The target is a DUF2935 domain-containing protein from Tumebacillus.

Target sequence: MHLSHYGSKVPLRLLDEVEFWKRQENEHTVVIQTLAPDLEPKYKEALSKWGEAFAQVDGLATRYLEVIVRSGDRISEHNKQCVLHLLDVSLHQSQLFIHFLHVLKNSSNAPSMSNPVVRIVLDHIRRESEYFIGAVEGVLVKK

Starting minibinder sequence: MDLDELGEELQKTSFKAQDTYFQFTPDLDDEERAEMEEKKKEYEEFKKASEEKMREIREKKKRRR

A model of the two together, with the target as the first chain:
Amino acid sequence: MHLSHYGSKVPLRLLDEVEFWKRQENEHTVVIQTLAPDLEPKYKEALSKWGEAFAQVDGLATRYLEVIVRSGDRISEHNKQCVLHLLDVSLHQSQLFIHFLHVLKNSSNAPSMSNPVVRIVLDHIRRESEYFIGAVEGVLVKK
Amino acid sequence: MDLDELGEELQKTSFKAQDTYFQFTPDLDDEERAEMEEKKKEYEEFKKASEEKMREIREKKKRRR
Repeated sequence: MHLSHYGSKVPLRLLDEVEFWKRQENEHTVVIQTLAPDLEPKYKEALSKWGEAFAQVDGLATRYLEVIVRSGDRISEHNKQCVLHLLDVSLHQSQLFIHFLHVLKNSSNAPSMSNPVVRIVLDHIRRESEYFIGAVEGVLVKK
Repeated sequence: MDLDELGEELQKTSFKAQDTYFQFTPDLDDEERAEMEEKKKEYEEFKKASEEKMREIREKKKRRR
């Protein structure tokens, strides 16, 4: 394995992870509303806002990838810093989502939120957001 | 952190993401550059209005306590 291939492609790999996982988190906001259609309006509205925020980051990561591919996979140092800033925002956003899931699980009075199967799915969704955070942080620690 | 605080933090992360996007320097032709400049103007107006609305809500909340 050549360190130059691994190191030079890290920004592209990180953007691929952001694109994939932000799409997954967006879909998770829909899954939750499907499983708990009786959620209070404030939580439905919040989930829609989360979905919009995930879609925004997904779209930005896609745009960065398109620009880099057009440039023959060359990335200026300035644009690498922009990628790292987007990545940092992406991680923070997922951490906030995990907190939101905790609030939802502990505060909603919707009958669906007392269903053990629904709660297991919420835990699965949380663990997937945790997986994204861990995967990205693992790449950043070892350059 | 309660639901309202999470909403504010989410909006902050969304603005931060969009701000860094406009710093990204792609190779754009004249048409693409003009479109980018228009989007940036629309975004800045939206961001300013959102920040003013949040400031007003916080001020009203403080006065009613």

Every structure and outcome here was computed, and none has been tested by experiment.

## Round 1: L10M and Y21L

Both swaps were in the binder's first helix. L10 had packed against target K49, W50 and A53, while Y21 lay against target L60, R63 and Y64 and hydrogen-bonded to the last two. The result was a large predicted loss. M10 kept the leucine's partners, but L21 reached only L60, making the missing ring the likelier cause.

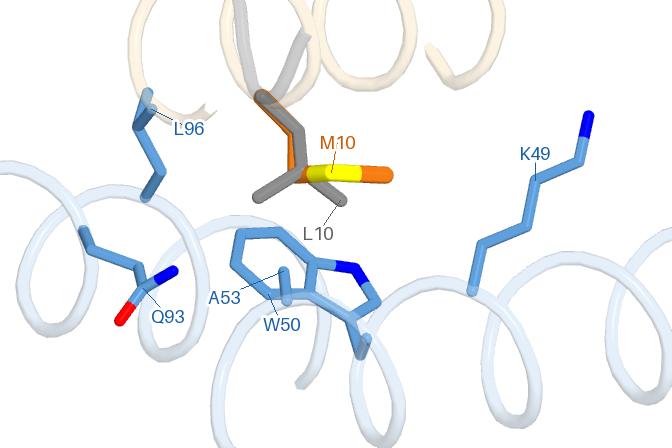
L10M beside target K49, W50, A53, Q93 and L96, with the old side chain gray, the new one orange and target residues blue. Each close-up shows one of several predicted models, with close polar atoms joined by dashes; a bond that most other predictions lack is treated as absent in the text.

## Round 2: L10F and Y21W

The starting design remained the parent, and the same positions received larger aromatics, L10 facing target W50 and Y21 facing target R63 and Y64. A large predicted loss followed. The binder could not be placed with confidence, so crowding by either ring was only a guess.

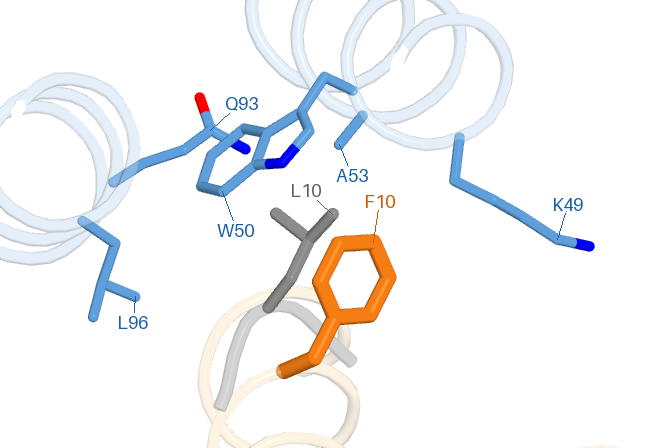
L10F laid onto the parent's pose, near target K49, W50 and A53.

## Round 3: L6E and S14N

Binder L6 had packed against target L96, H99 and F100, and S14 had hydrogen-bonded to target Q56 through both backbone and side chain. The pair gave a predicted loss. The binder docked differently, with E6 forming a salt bridge to target R63 and N14 bonding to Q93. A carboxylate probably suited the leucine's largely nonpolar patch poorly, though N14 may have contributed.

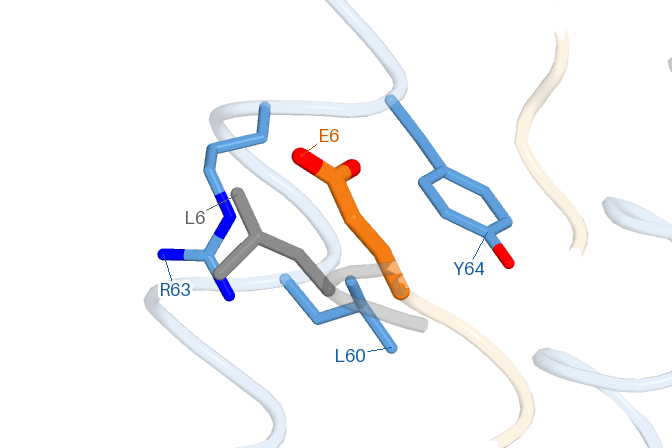
L6E near target L60, R63 and Y64, with the parent laid onto the new pose.

## Round 4: A17L and F24W

Binder A17 had only grazed target V57, L60, L86 and V89. F24, in the loop after the first helix, had packed against target Y64, V67, I68, N79 and C82. The prediction hardly moved. L17 met Q56, L86 and V89, and W24 traded I68 for a hydrogen bond to N79. Binder T20 and Y21 lost their backbone bonds to Y64, perhaps offsetting the added packing.

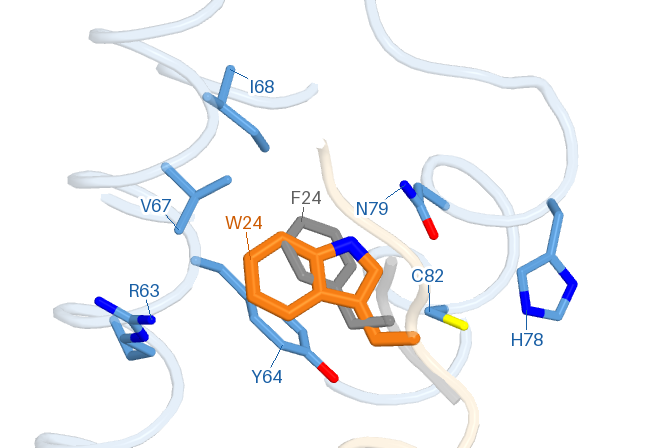
F24W among target Y64, V67, I68, N79 and C82.

## Round 5: F24P and T25L

These loop swaps replaced the F24 ring that lay against target Y64 and V67, and T25, whose backbone and side chain had hydrogen-bonded to target N79. They brought a large predicted loss. The pose shifted, leaving P24 without a stable partner and L25 against target V67 and R70. Proline may have distorted the loop, and leucine could not replace the threonine hydroxyl.

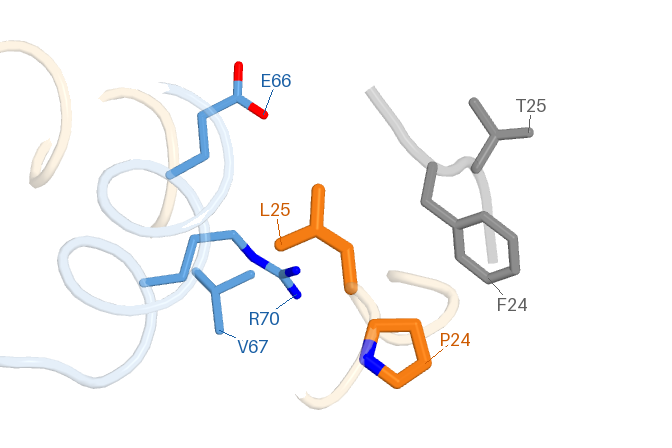
F24P and T25L near target E66, V67 and R70, with the parent laid onto the new pose.

## Round 6: T13I and F24N

Binder T13 had rested on target H92, and F24 on the patch around target V67. There was no appreciable predicted change. I13 added packing against Q93, while N24 merely brushed H78 and C82. Either the ring was dispensable or new contacts, including binder P26 against target Y64, made up for it.

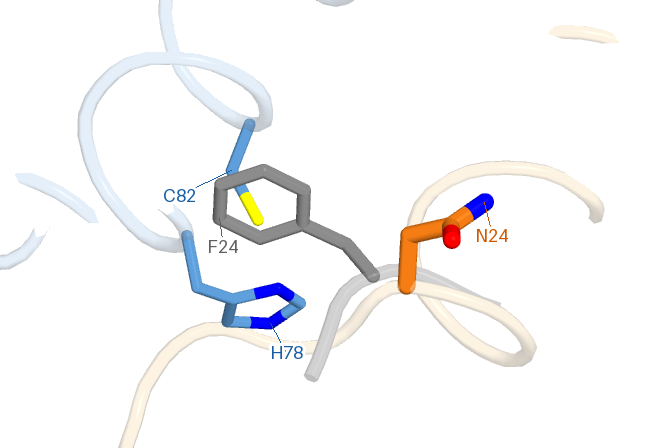
F24N near target H78 and C82, with the parent laid onto the new pose.

## Round 7: L3I and L10K

Binder L3 had packed against target K42, Y43 and F100, and L10 against target K49, W50 and A53. This round ended in a predicted loss. The binder moved to another pose, with I3 near target Y64 and V67 and K10 against Q56 and L60. Placing a positive charge beside K49 and W50 seemed the more disruptive change, but it was not isolated.

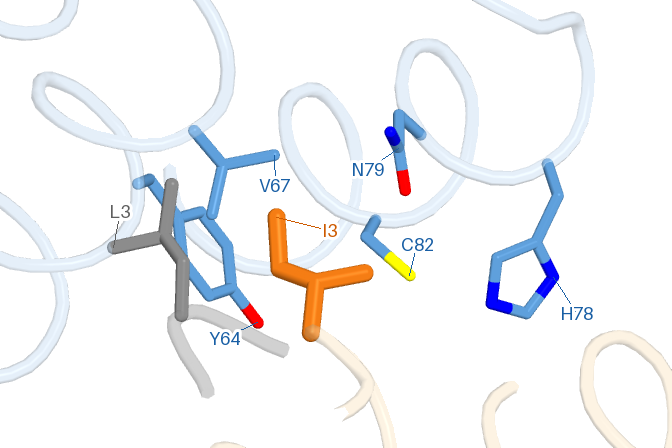
L3I near target Y64, V67, N79 and C82, with the parent laid onto the new pose.

## Round 8: L10F and A17L

Binder L10, against target W50 and A53, and A17, loosely facing target L86 and V89, were both enlarged. The predicted loss was large, and no reliable pose emerged. A17L had been tolerated in round 4, whereas both L10F designs lost their pose, suggesting that a rigid ring did not fit at position 10.

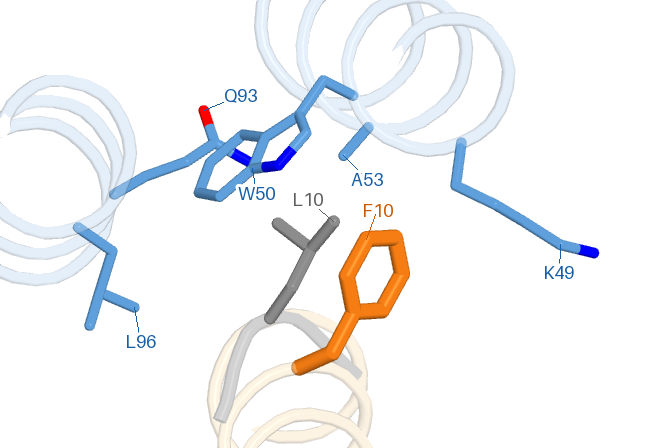
L10F laid onto the parent's pose, beside target W50, A53, Q93 and L96.

## Round 9: E9A and Q23I

In the binder's first helix, E9 had touched target L96, and the Q23 backbone had hydrogen-bonded to target H78. The variant came out level with the parent in the prediction. A9 still reached L96, and I23 kept the bond while adding packing against C82. Neither original contact appeared to need a polar side chain.

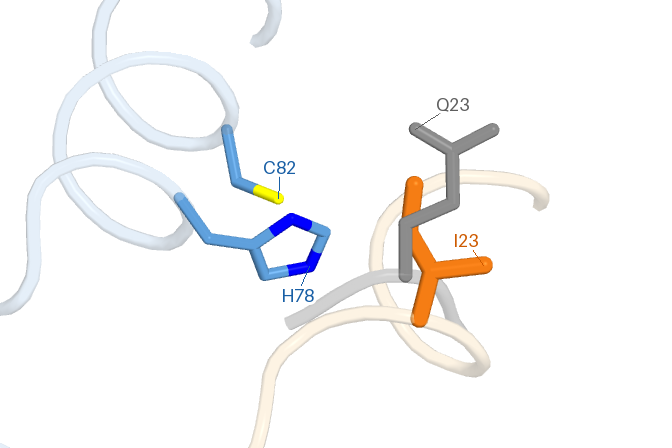
Q23I beside target H78 and C82.

## Round 10: K16E and Q23N

One swap reversed the charge of binder K16, which lay against target V89, and the other shortened Q23, backbone-bonded to target H78. Neither a predicted gain nor a loss resulted. Both contacts survived, and binder L10 and T13 picked up target Q93. The aliphatic stem at position 16 probably served equally well with either charge.

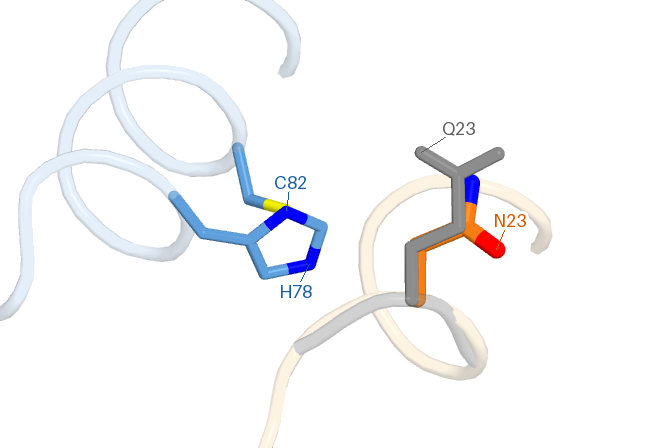
Q23N beside target H78 and C82.

## Round 11: Q18K and E32L

Binder Q18 had hydrogen-bonded to target Q56, while E32, in the second helix, had no persistent target partner. Together the swaps produced a predicted loss. K18 only skimmed Q56 and L60, and L32 stayed clear of the target. The binder's S14 backbone bond to Q56 and T25 side-chain bond to N79 also vanished. Lysine, which cannot accept a hydrogen bond as an amide can, may have loosened the network around Q56.

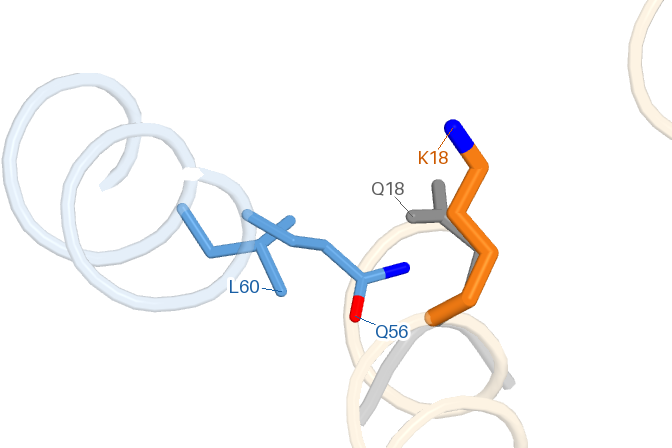
Q18K near target Q56 and L60.

## Round 12: E9P and K16I

Binder E9 had packed against target L96, and K16 against target V89. The predicted outcome was essentially unchanged. The pose was different, however, with P9 making no lasting contact and I16 just reaching target K49. Proline tends to disturb a helix, and the contacts did not explain why this design held level.

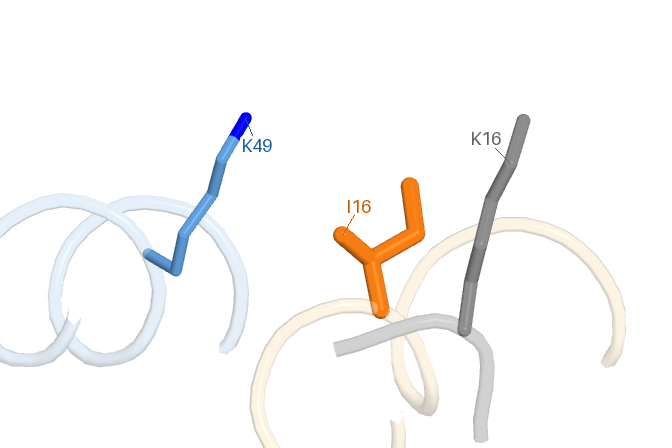
K16I near target K49, with the parent laid onto the new pose.

## Round 13: K16Q and Y21F

Binder K16, on target V89, became neutral, and Y21, hydrogen-bonded to target R63 and Y64, gave up its hydroxyl. The prediction showed little difference. Q16 scarcely touched V89, and F21 lacked the hydrogen bonds but still packed against L60, R63 and Y64. Set beside Y21L, this suggested that the ring mattered more than the hydroxyl.

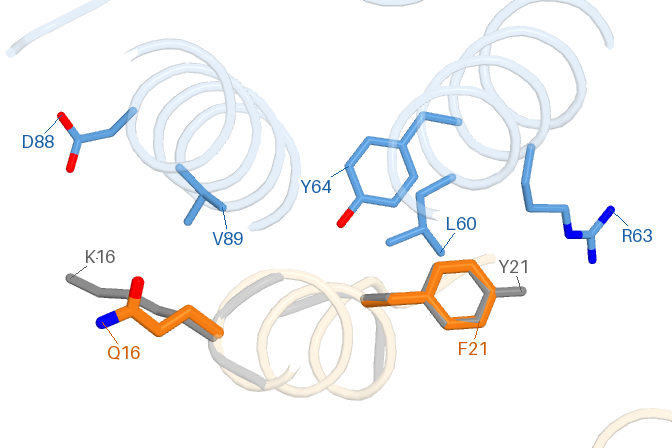
Y21F and K16Q with target L60, R63, Y64, D88 and V89.

## Round 14: L3V and T20N

Binder L3 had packed against target K42, Y43 and F100. T20 had rested on target H85, its backbone hydrogen-bonded to target Y64. The swaps delivered a predicted gain, and this design became the parent. V3 kept Y43 and F100. N20 retained the threonine's contacts, packed against C82, and added hydrogen bonds to Y64 and the C82 backbone. An amide bridging two target helices was a plausible cause, although its effect was not separated from that of V3.

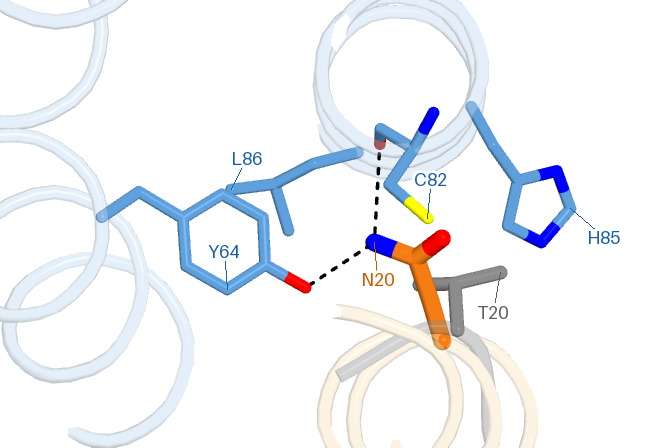
T20N among target Y64, C82, H85 and L86.

## Round 15: E5D and S14N

In the new parent's first helix, E5 had no regular target contact and S14 hydrogen-bonded to target Q56. A large predicted loss resulted. D5 also made no steady contact. N14 kept Q56 and added bonds to target Q93 and the A53 backbone, but binder L10 left K49, and N20 and Y21 lost their backbone bonds to Y64. Both S14N designs had now fared worse, suggesting that the larger side chain unseated the helix despite its own bonds.

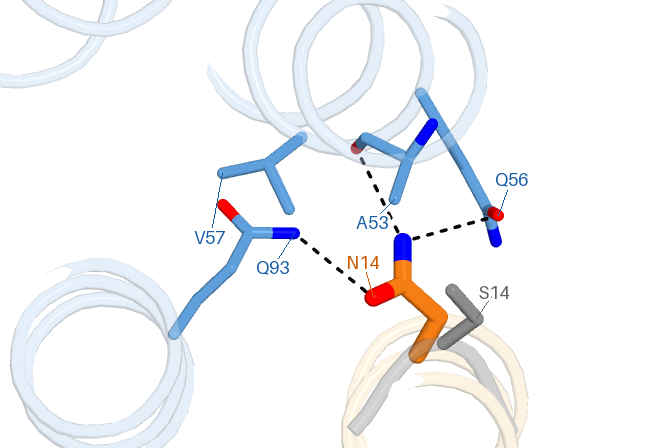
S14N among target A53, Q56, V57 and Q93.

## Round 16: E9D and Y21H

Binder E9 had touched target L96. In this parent, Y21 packed against target L60 and R63, with a backbone bond to Y64. The outcome was a predicted loss. The pose shifted, and although D9 kept L96, H21 lost R63. A smaller, more polar ring probably covered this surface less well than tyrosine or phenylalanine.

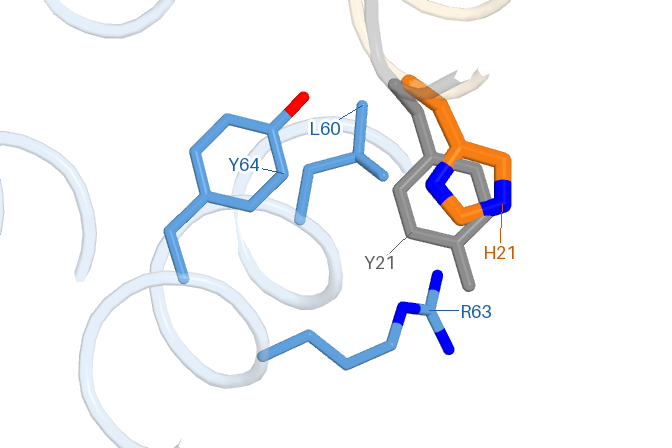
Y21H beside target L60, R63 and Y64.

## Round 17: V3A and Q18T

Two binder side chains were shortened: V3, against target Y43 and F100, and Q18, hydrogen-bonded to target Q56. The design suffered a large predicted loss. In the displaced pose, A3 met target Y64 and C82, T18 met L96, and S14 no longer bonded to Q56. Less nonpolar bulk at position 3, less reach at 18, or both may have let the helix move.

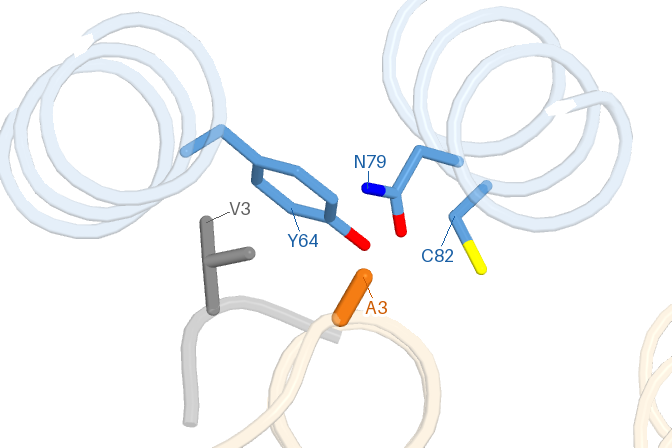
V3A near target Y64, N79 and C82, with the parent laid onto the new pose.

## Round 18: T25N and P26Q

In the binder's loop, T25 had hydrogen-bonded to target N79 through backbone and side chain, and P26 had packed against target V67. This pair yielded a predicted gain and was kept. N25 held only the backbone bond, while Q26 stayed on V67 and added a hydrogen bond to target R63. Binder T13 also gained packing against Q93. Glutamine's reach or a freer loop may have helped, but neither swap was tested alone.

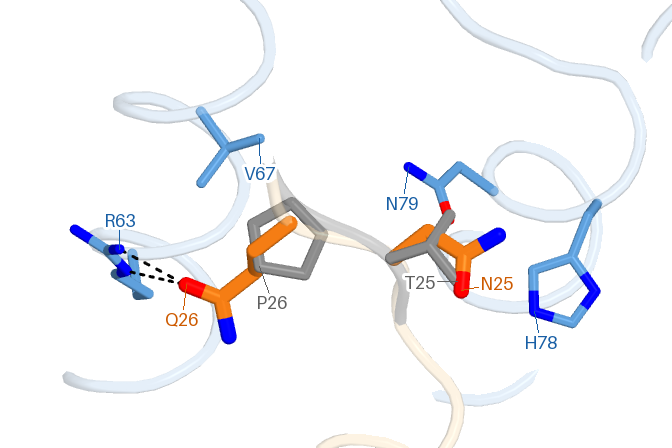
T25N and P26Q with target R63, V67, H78 and N79.

## What the predictions favor

The best design carried L3V, T20N, T25N and P26Q. It had a confidently modelled interface and showed a large predicted gain over the start.

Final sequence: MDVDELGEELQKTSFKAQDNYFQFNQDLDDEERAEMEEKKKEYEEFKKASEEKMREIREKKKRRR

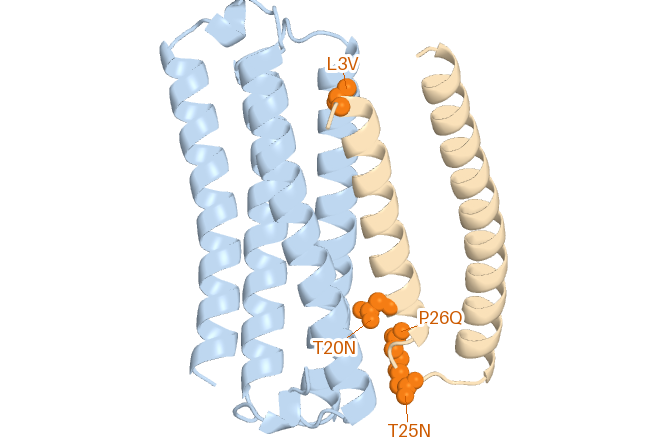
The final complex, with the target pale blue, the binder pale orange and side chains changed from the start as orange spheres.

The predictions favor a binder whose first helix and following loop lie along the target's helices, though paired swaps leave each preference an inference. One end needs aliphatic side chains: valine or leucine at binder position 3 for target Y43 and F100, leucine at 6 for H99 and F100, and leucine at 10 for K49, W50 and A53. In the middle, a small serine at 14 and a glutamine at 18 hold target Q56.

At the other end, the favored binder residues are asparagine at 20 between target Y64 and C82, tyrosine or phenylalanine at 21 over L60, and a loop with a backbone bond from 25 to N79 and glutamine at 26 reaching R63. Binder positions 9, 13, 16, 17, 23 and 24 allowed some variation.

The changes to avoid are those that accompanied predicted losses: charge at 6 or 10, methionine or a ring at 10, asparagine at 14, lysine or threonine at 18, and leucine, histidine or tryptophan at 21. The same caution applies to alanine at 3 and to proline at 24 paired with leucine at 25.